# A nanobody against an acidic surface

How do you grip a protein surface where carboxylates lie beside aromatic rings? The rings favor being buried, while the carboxylates pay a price for losing their water unless a polar partner replaces it. That was the problem posed by this site on a transcriptional regulator from Alphaproteobacteria.

Here is the target: MPTNPEYVDWIVDQLSDFADVTTKRLFGGHAVLKDNLNFGLIFDDELYLKADEQNLQRFKSADSQQFTYQKADKTIYVSFWTVPETVIEDIDEFALWAHDAYDAALRAKKPKKKSKSK

And here is the starting nanobody: QVKLQQSGGGLVQPGGSLRLSCAASESIFSKNIMGWYRQAPGNQRELVATILPRGIAFYADSVKGRFTISRDNAKNTVYLQMNNLEPGDTAVYYCNLKTRDSRGQLVYYWGQGTQVTVSS

Structure prediction before any mutation:
Amino acid sequence: MPTNPEYVDWIVDQLSDFADVTTKRLFGGHAVLKDNLNFGLIFDDELYLKADEQNLQRFKSADSQQFTYQKADKTIYVSFWTVPETVIEDIDEFALWAHDAYDAALRAKKPKKKSKSK
Amino acid sequence: QVKLQQSGGGLVQPGGSLRLSCAASESIFSKNIMGWYRQAPGNQRELVATILPRGIAFYADSVKGRFTISRDNAKNTVYLQMNNLEPGDTAVYYCNLKTRDSRGQLVYYWGQGTQVTVSS
């Protein structure tokens, strides 16, 4: 099902205390970005945020669902998890979830190797 | 499995009003997004309105200010109040429930459809 543009606009507005985020069309959905870094997905009128071991527990506790798609006969699991609507409605709490998702996206970005110095 | 039973609809003159109802056979309590879609002959099914579990609603531009989606969780029912109807609103209207199966895959349940005809 195509995503309602009004839903996309609502997500951007609800993130205003976190950042002036941008969106980019994907296959049937949207990527949500800050500083050109993808930290969220909008698909089927649902928001997903990037998670790793540092922020994943809040999603598990909320009974959130992981984003998946089919490739050939396999289900591919991606490290984005649904955000409860009650969190999105609370701009201050949403900003905290968005901040932690952005940090997870930064951690997933492979840094260039740097030599240590004393 | 969830079953959606629709009622309402019919023939009405331009400027008239109708109210559509859609009752779920199982609880659609706070966990499920509900919606209304419509399909005119020769067109793709298009979004009319959606309502989140806690009552936040979104509308297609073509119906804003004329249509109101609401829900009554005690009755497992979603409604579409359609005011100031125009001939362009003529379509089969479908209610929709979005949920997930045990594997986390999105599953959409649809009502049987209700004809709305706006004609003088």
């Amino acid at each position: 099902m195509p995503t309602n543009p009004e839903y996309v606009d609502w997500i951007v507005d609800q993130l205003s205390d976190f950042a002036d985020v941008t969106t980019k069309r994907l296959f049937g959905g949207h990527a949500v970005l800050k500083d050109n870094l993808n930290f969220g997905l909008i698909f089927d009128d649902e928001l997903y945020l990037k998670a790793d071991e540092q922020n994943l527990q809040r999603f598990k506790s909320a009974d959130s669902q992981q984003f998946t798609y089919q490739k050939a006969d396999k289900t591919i699991y991606v490290s984005f998890w649904t955000v409860p609507e009650t969190v999105i409605e609370d701009i201050d709490e949403f900003a905290l979830w968005a901040h932690d998702a952005y940090d997870a996206a930064l951690r997933a970005k492979k840094p260039k190797k740097k030599s240590k110095s004393k | 499995q969830v079953k959606l039973q629709q009622s309402g609809g019919g023939l009405v003159q331009p400027g008239g009003s109708l109210r559509l109802s859609c009752a779920a056979s199982e609880s659609i309590f706070s966990k499920n997004i509900m919606g209304w879609y419509r399909q005119a002959p020769g067109n793709q099914r298009e979004l009319v309105a959606t309502i989140l579990p806690r009552g936040i609603a979104f509308y297609a531009d073509s119906v804003k200010g004329r249509f109101t989606i609401s829900r009554d969780n005690a009755k497992n029912t979603v409604y579409l109040q359609m005011n100031n109807l125009e001939p362009g609103d003529t379509a089969v209207y479908y209610c929709n429930l979005k949920t997930r199966d045990s594997r986390g895959q999105l599953v959409y349940y649809w009502g049987q459809g209700t004809q709305v005809t706006v004609s003088s």

Every structure and binding effect you will meet was computed, and none was measured. Numbering runs sequentially along each chain, without an antibody scheme. Each mutant was made from, and compared with, the best design up to that point, which I will call the parent sequence.

## The target's helices and acidic patch

We begin in the nanobody's CDR2, with F58S and Y59W. F58 lay against the target's E6, Y7 and W10, and the backbone of Y59 hydrogen-bonded to E6. Predicted binding after these mutations was sharply reduced. No reliable pose emerged. Serine may have left the aromatic patch uncovered, though the tryptophan could also have contributed.

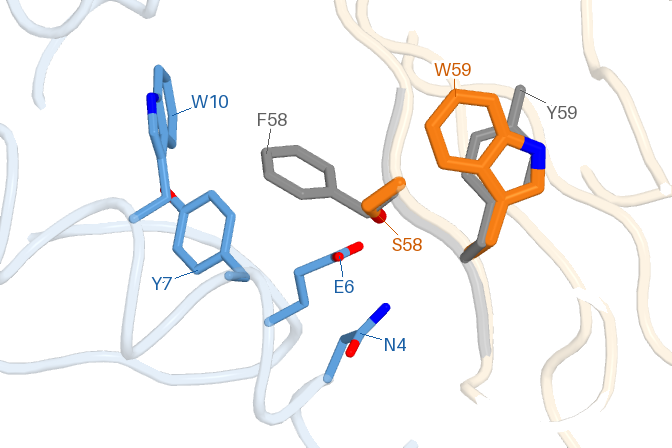
F58S and Y59W laid onto the parent's pose near target N4, E6, Y7 and W10, with old side chains gray, new ones orange and target residues blue. In every panel, a dashed line is a polar contact in that particular model; the text goes by what most predictions agree on, which may be fewer bonds.

Over in CDR3, L106K replaced a leucine that rested on the target's D44. This was predicted to benefit binding, and the mutant became the parent sequence. The lysine formed salt bridges with target D44 and E46 and a hydrogen bond to the D44 backbone. Meanwhile, the binder's K98 traded its own bond to that backbone for salt bridges with D44 and D45. Added positive charge plausibly suited this acidic patch.

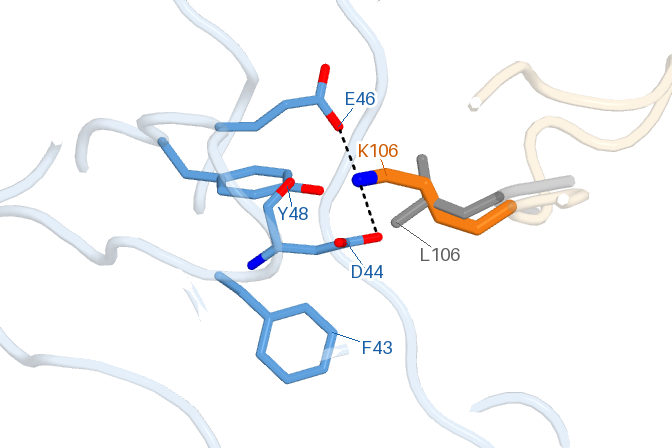
L106K beside target F43, D44, E46 and Y48.

The next mutant combined I33K in CDR1, where isoleucine touched the target's D45, with R103G in CDR3, where arginine had no steady partner. It was dropped, with far weaker predicted binding. The complex could not be placed with confidence, so the cause remained open. Either mutation might have disturbed its loop, even though a lysine near aspartate looks attractive on paper.

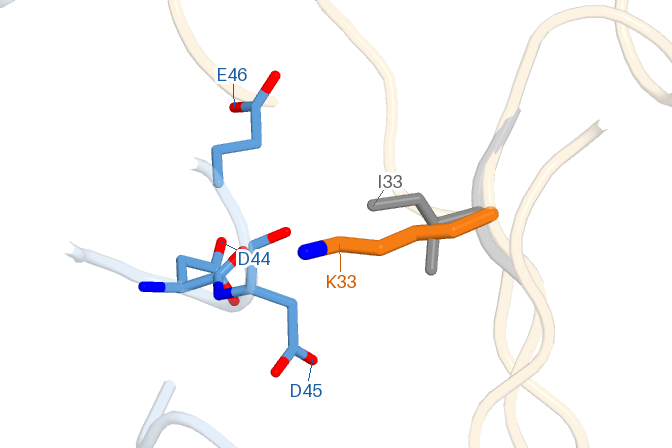
I33K laid onto the parent's pose near target D44, D45 and E46.

Back in CDR2, P53L replaced a proline that only grazed the target's E85. The predicted effect on binding was negative. The new residue did hydrogen-bond to E85 through its backbone, whose NH proline lacks. Perhaps a bulky hydrocarbon beside a carboxylate cost more than that bond returned.

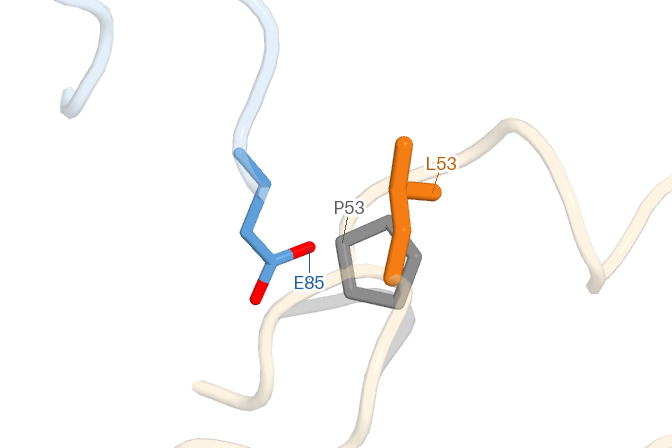
P53L next to target E85.

L52D and I56F changed its neighbors. L52 sat against target W10 and E85, and I56 against W10 and E89. Modelled binding fell steeply, and no dependable pose was found. Aspartate could have repelled E85, or phenylalanine could have crowded W10, but this pair cannot tell us which.

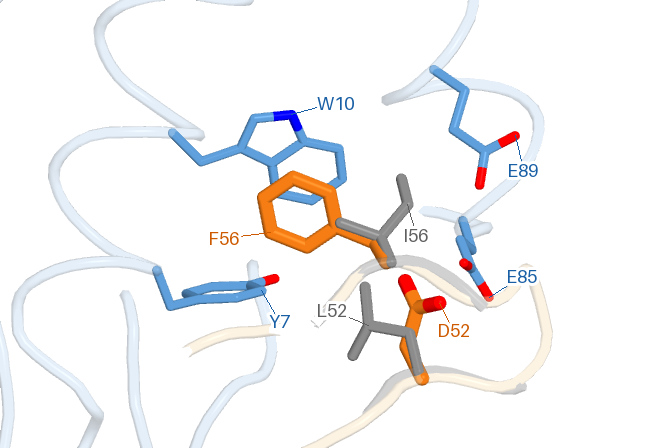
L52D and I56F laid onto the parent's pose near target Y7, W10, E85 and E89.

Y108M altered a CDR3 tyrosine that lay on the target's M1 and D44 and hydrogen-bonded to D44. Relative to the parent sequence, it was predicted to be highly detrimental. The binding pose became uncertain. Methionine offers neither a flat ring nor a hydroxyl, and the site probably used both.

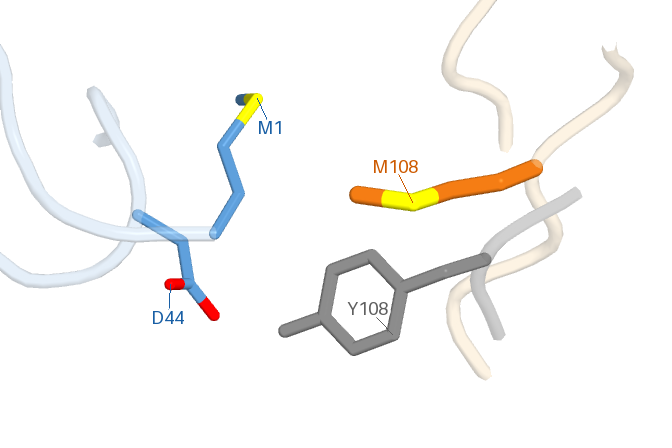
Y108M with target M1 and D44.

P53G returned to the proline at the edge of target E85. This mutant brought no predicted gain and no real loss, so the parent sequence stayed. Glycine made the same backbone bond as leucine had, while the binder's Q105 lost its hydrogen bond to target T68. Taken together, the two substitutions suggested that the extra bond was worth little and that bulk was unwelcome.

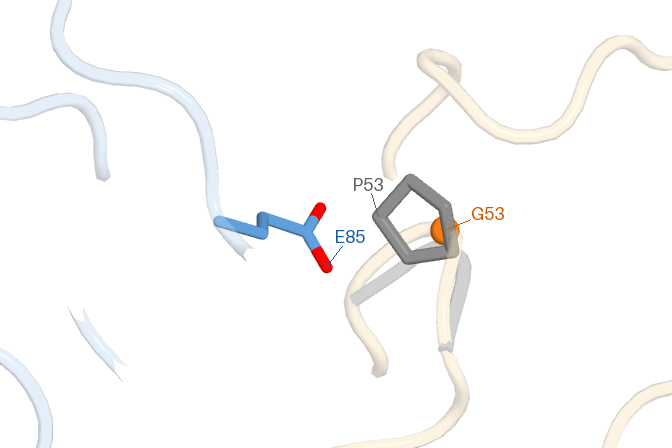
P53G next to target E85.

## The target's strands and the helical face

R100H changed a CDR3 arginine that formed a salt bridge with target E46, hydrogen-bonded to Y48 and touched Q65. The computed effect on binding was about neutral, and arginine was retained. Histidine hydrogen-bonded to E46 and still reached Q65. Apparently a polar ring could stand in for the full charge.

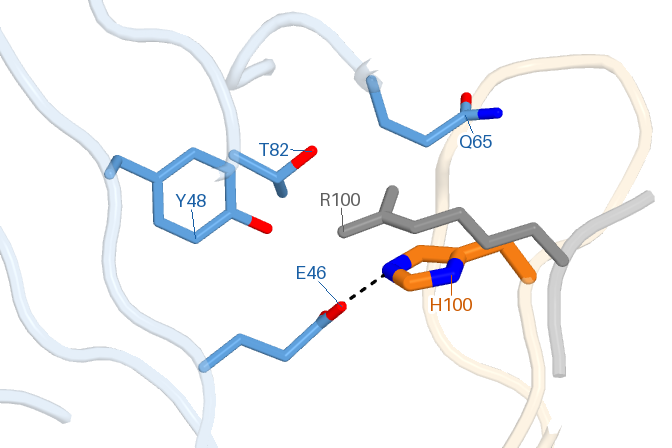
R100H among target E46, Y48, Q65 and T82.

F58L changed the CDR2 ring spread across target N4, E6, Y7 and W10. Predicted binding after this mutation was reduced. Leucine kept E6, Y7 and W10 but lost N4, and the binder's L52 came into contact with Y7. Being hydrophobic seemed insufficient here, and the ring's broad, flat face probably mattered.

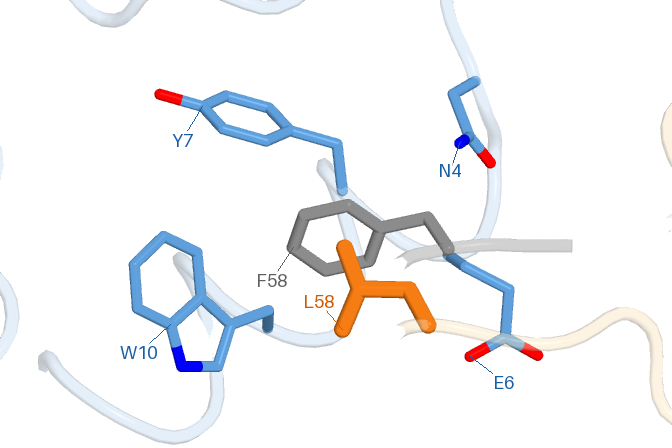
F58L against target N4, E6, Y7 and W10.

R100W and Q105L came together in CDR3. R100 engaged target E46, Y48 and Q65, while Q105 hydrogen-bonded to T68. The pair was predicted to favor binding and gave us a new parent sequence. Tryptophan covered E46, Q65 and T82 and kept a hydrogen bond to Y48, and leucine settled on T68 and Y69. The binder's K106 lost its salt bridges and its hydrogen bond. Broader packing may have outweighed those losses, although neither mutation can take the credit alone.

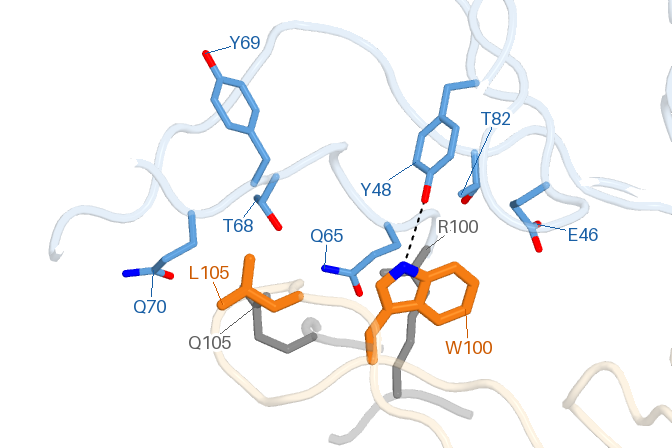
R100W and Q105L with target E46, Y48, Q65, T68, Y69 and T82.

P53Y and L105Y put tyrosines in place of the proline skimming target E85 and the leucine resting on T68 and Y69. This mutant was discarded, as its predicted binding was much weaker. Y53 made the familiar backbone bond to E85, but Y105 only brushed T68 and T75. The binder's K31 gained hydrogen bonds to the target backbone at A62 and D63, while its F58, K64 and K106 lost packing contacts. One or both rings may have shifted the whole nanobody.

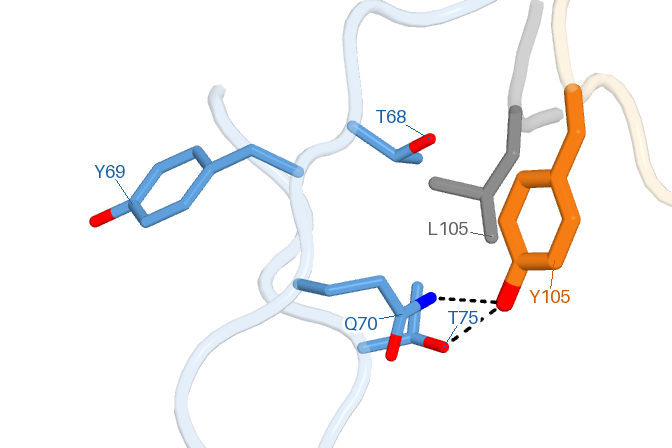
L105Y near target T68, Y69, Q70 and T75.

Then came W100R and K106I. The tryptophan contacted target E46, Y48, Q65 and T82, and the lysine by now merely leaned on D44. The predicted effect was positive, and this became the parent sequence, with L105 carried along. Arginine recovered its salt bridge to E46 and hydrogen-bonded to Y48, and isoleucine lay against D44. The binder's K98 gave up its bridge to D45, but gained one to E46 and a hydrogen bond to the D44 backbone. With K98 and R100 serving the acidic patch, a charge at 106 may have been unnecessary.

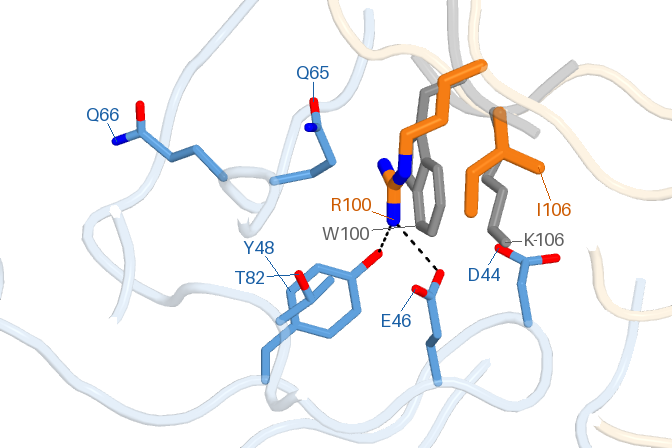
W100R and K106I with target D44, E46, Y48, Q65 and T82.

## The CDR2 and CDR3 surfaces

R54G and I106L touched both loops. R54 formed a salt bridge with target E89, lay along E85 and T86, and bonded to E85 through its backbone, while I106 rested on D44. Computed binding after these mutations was reduced. Glycine kept only the backbone bond. Leucine still met D44, but the binder's Y108 no longer packed there. Losing arginine's charge and reach is a reasonable explanation, though the leucine may share the blame.

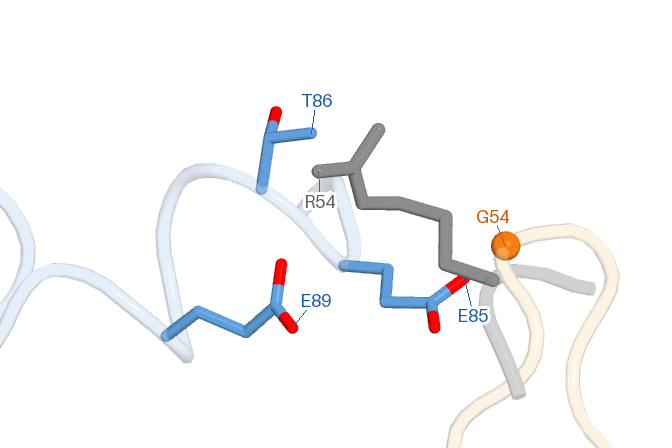
R54G near target E85, T86 and E89.

F58T and Y59D revisited CDR2. F58 covered target N4, E6, Y7 and W10, with a backbone bond to N4, and the Y59 backbone bonded to E6. The pair was predicted to be strongly detrimental, and it yielded no trustworthy pose. Threonine was probably too small to replace the ring, and aspartate would have brought negative charge close to E6.

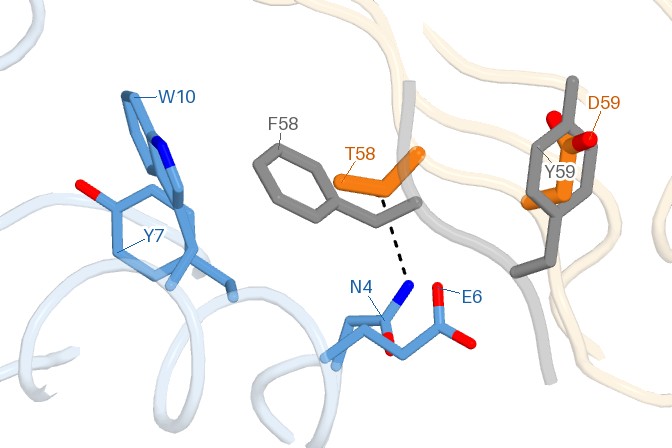
F58T and Y59D laid onto the parent's pose near target N4, E6, Y7 and W10.

G104Y added a ring to CDR3 where glycine had scarcely met the target's T68. The mutant was set aside for weaker predicted binding. Yet tyrosine reached target Q65, Q66, T68 and Y77 and made a backbone bond to T68, while the binder's R103 switched its backbone bond from Y77 to T68. These added contacts do not explain the decline. Possibly the loop needed a shape that glycine adopts more easily.

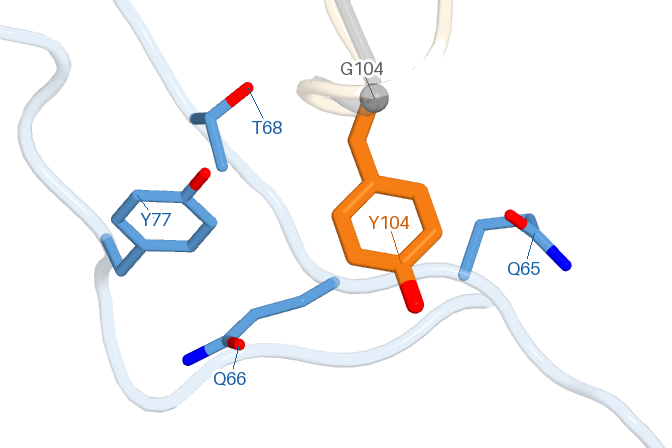
G104Y among target Q65, Q66, T68 and Y77.

F58H and K98Y changed the CDR2 ring over target N4, E6, Y7 and W10, along with the CDR3 lysine that engaged E46 and the D44 backbone. The predicted effect was severely negative. No convincing pose remained. Histidine is more polar than phenylalanine, and tyrosine cannot form lysine's salt bridge, so either could have been responsible.

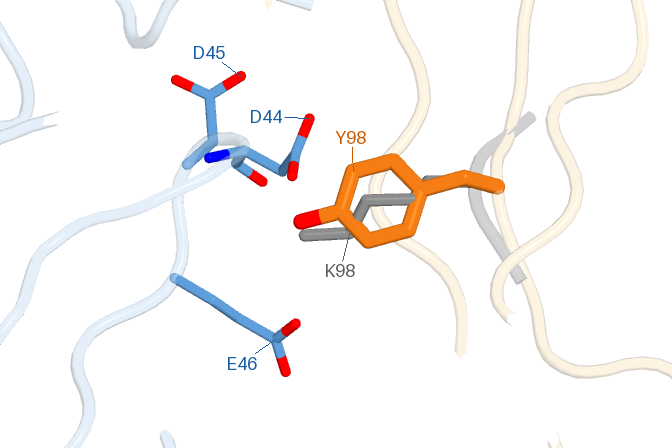
K98Y laid onto the parent's pose near target D44, D45 and E46.

## What this target wants

The best design was the one produced by W100R and K106I: QVKLQQSGGGLVQPGGSLRLSCAASESIFSKNIMGWYRQAPGNQRELVATILPRGIAFYADSVKGRFTISRDNAKNTVYLQMNNLEPGDTAVYYCNLKTRDSRGLIVYYWGQGTQVTVSS

It differed from the start only by Q105L and L106I, yet its predicted binding was far better and its interface was modelled with confidence.

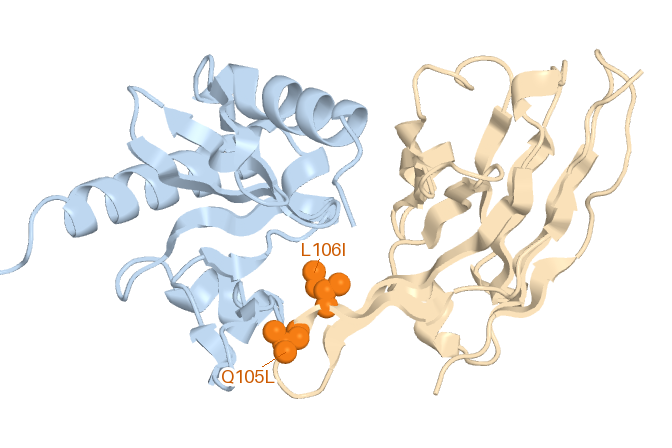
The whole final complex, with the target pale blue, the nanobody pale orange and the side chains that differ from the start as orange spheres.

On the target's helices, the predictions favor phenylalanine at binder position 58, with aliphatic L52 and I56 alongside it over W10. Around that patch, they favor keeping the binder's R54 opposite E89 and K64 opposite E6, although K64 was never varied.

At the target's acidic patch, they favor the binder's K98 and R100 facing E46, with histidine tolerated at 100. Tyrosine at 108 appeared especially important, lying beside framework Y37 and W110 on the target's M1. Leucine at 105, over target T68, Y69 and Q70, and isoleucine at 106, against D44, completed the best combination, though neither was tested alone.

The predictions argue against bulk at binder positions 53 and 104 and against giving up the rings at 58 and 108. Less certainly, they discourage tyrosine at 105 and acidic residues in CDR2. Overall, they favor compact hydrophobic packing with positive charges placed at particular carboxylates, while avoiding large side chains added merely to touch more of the target.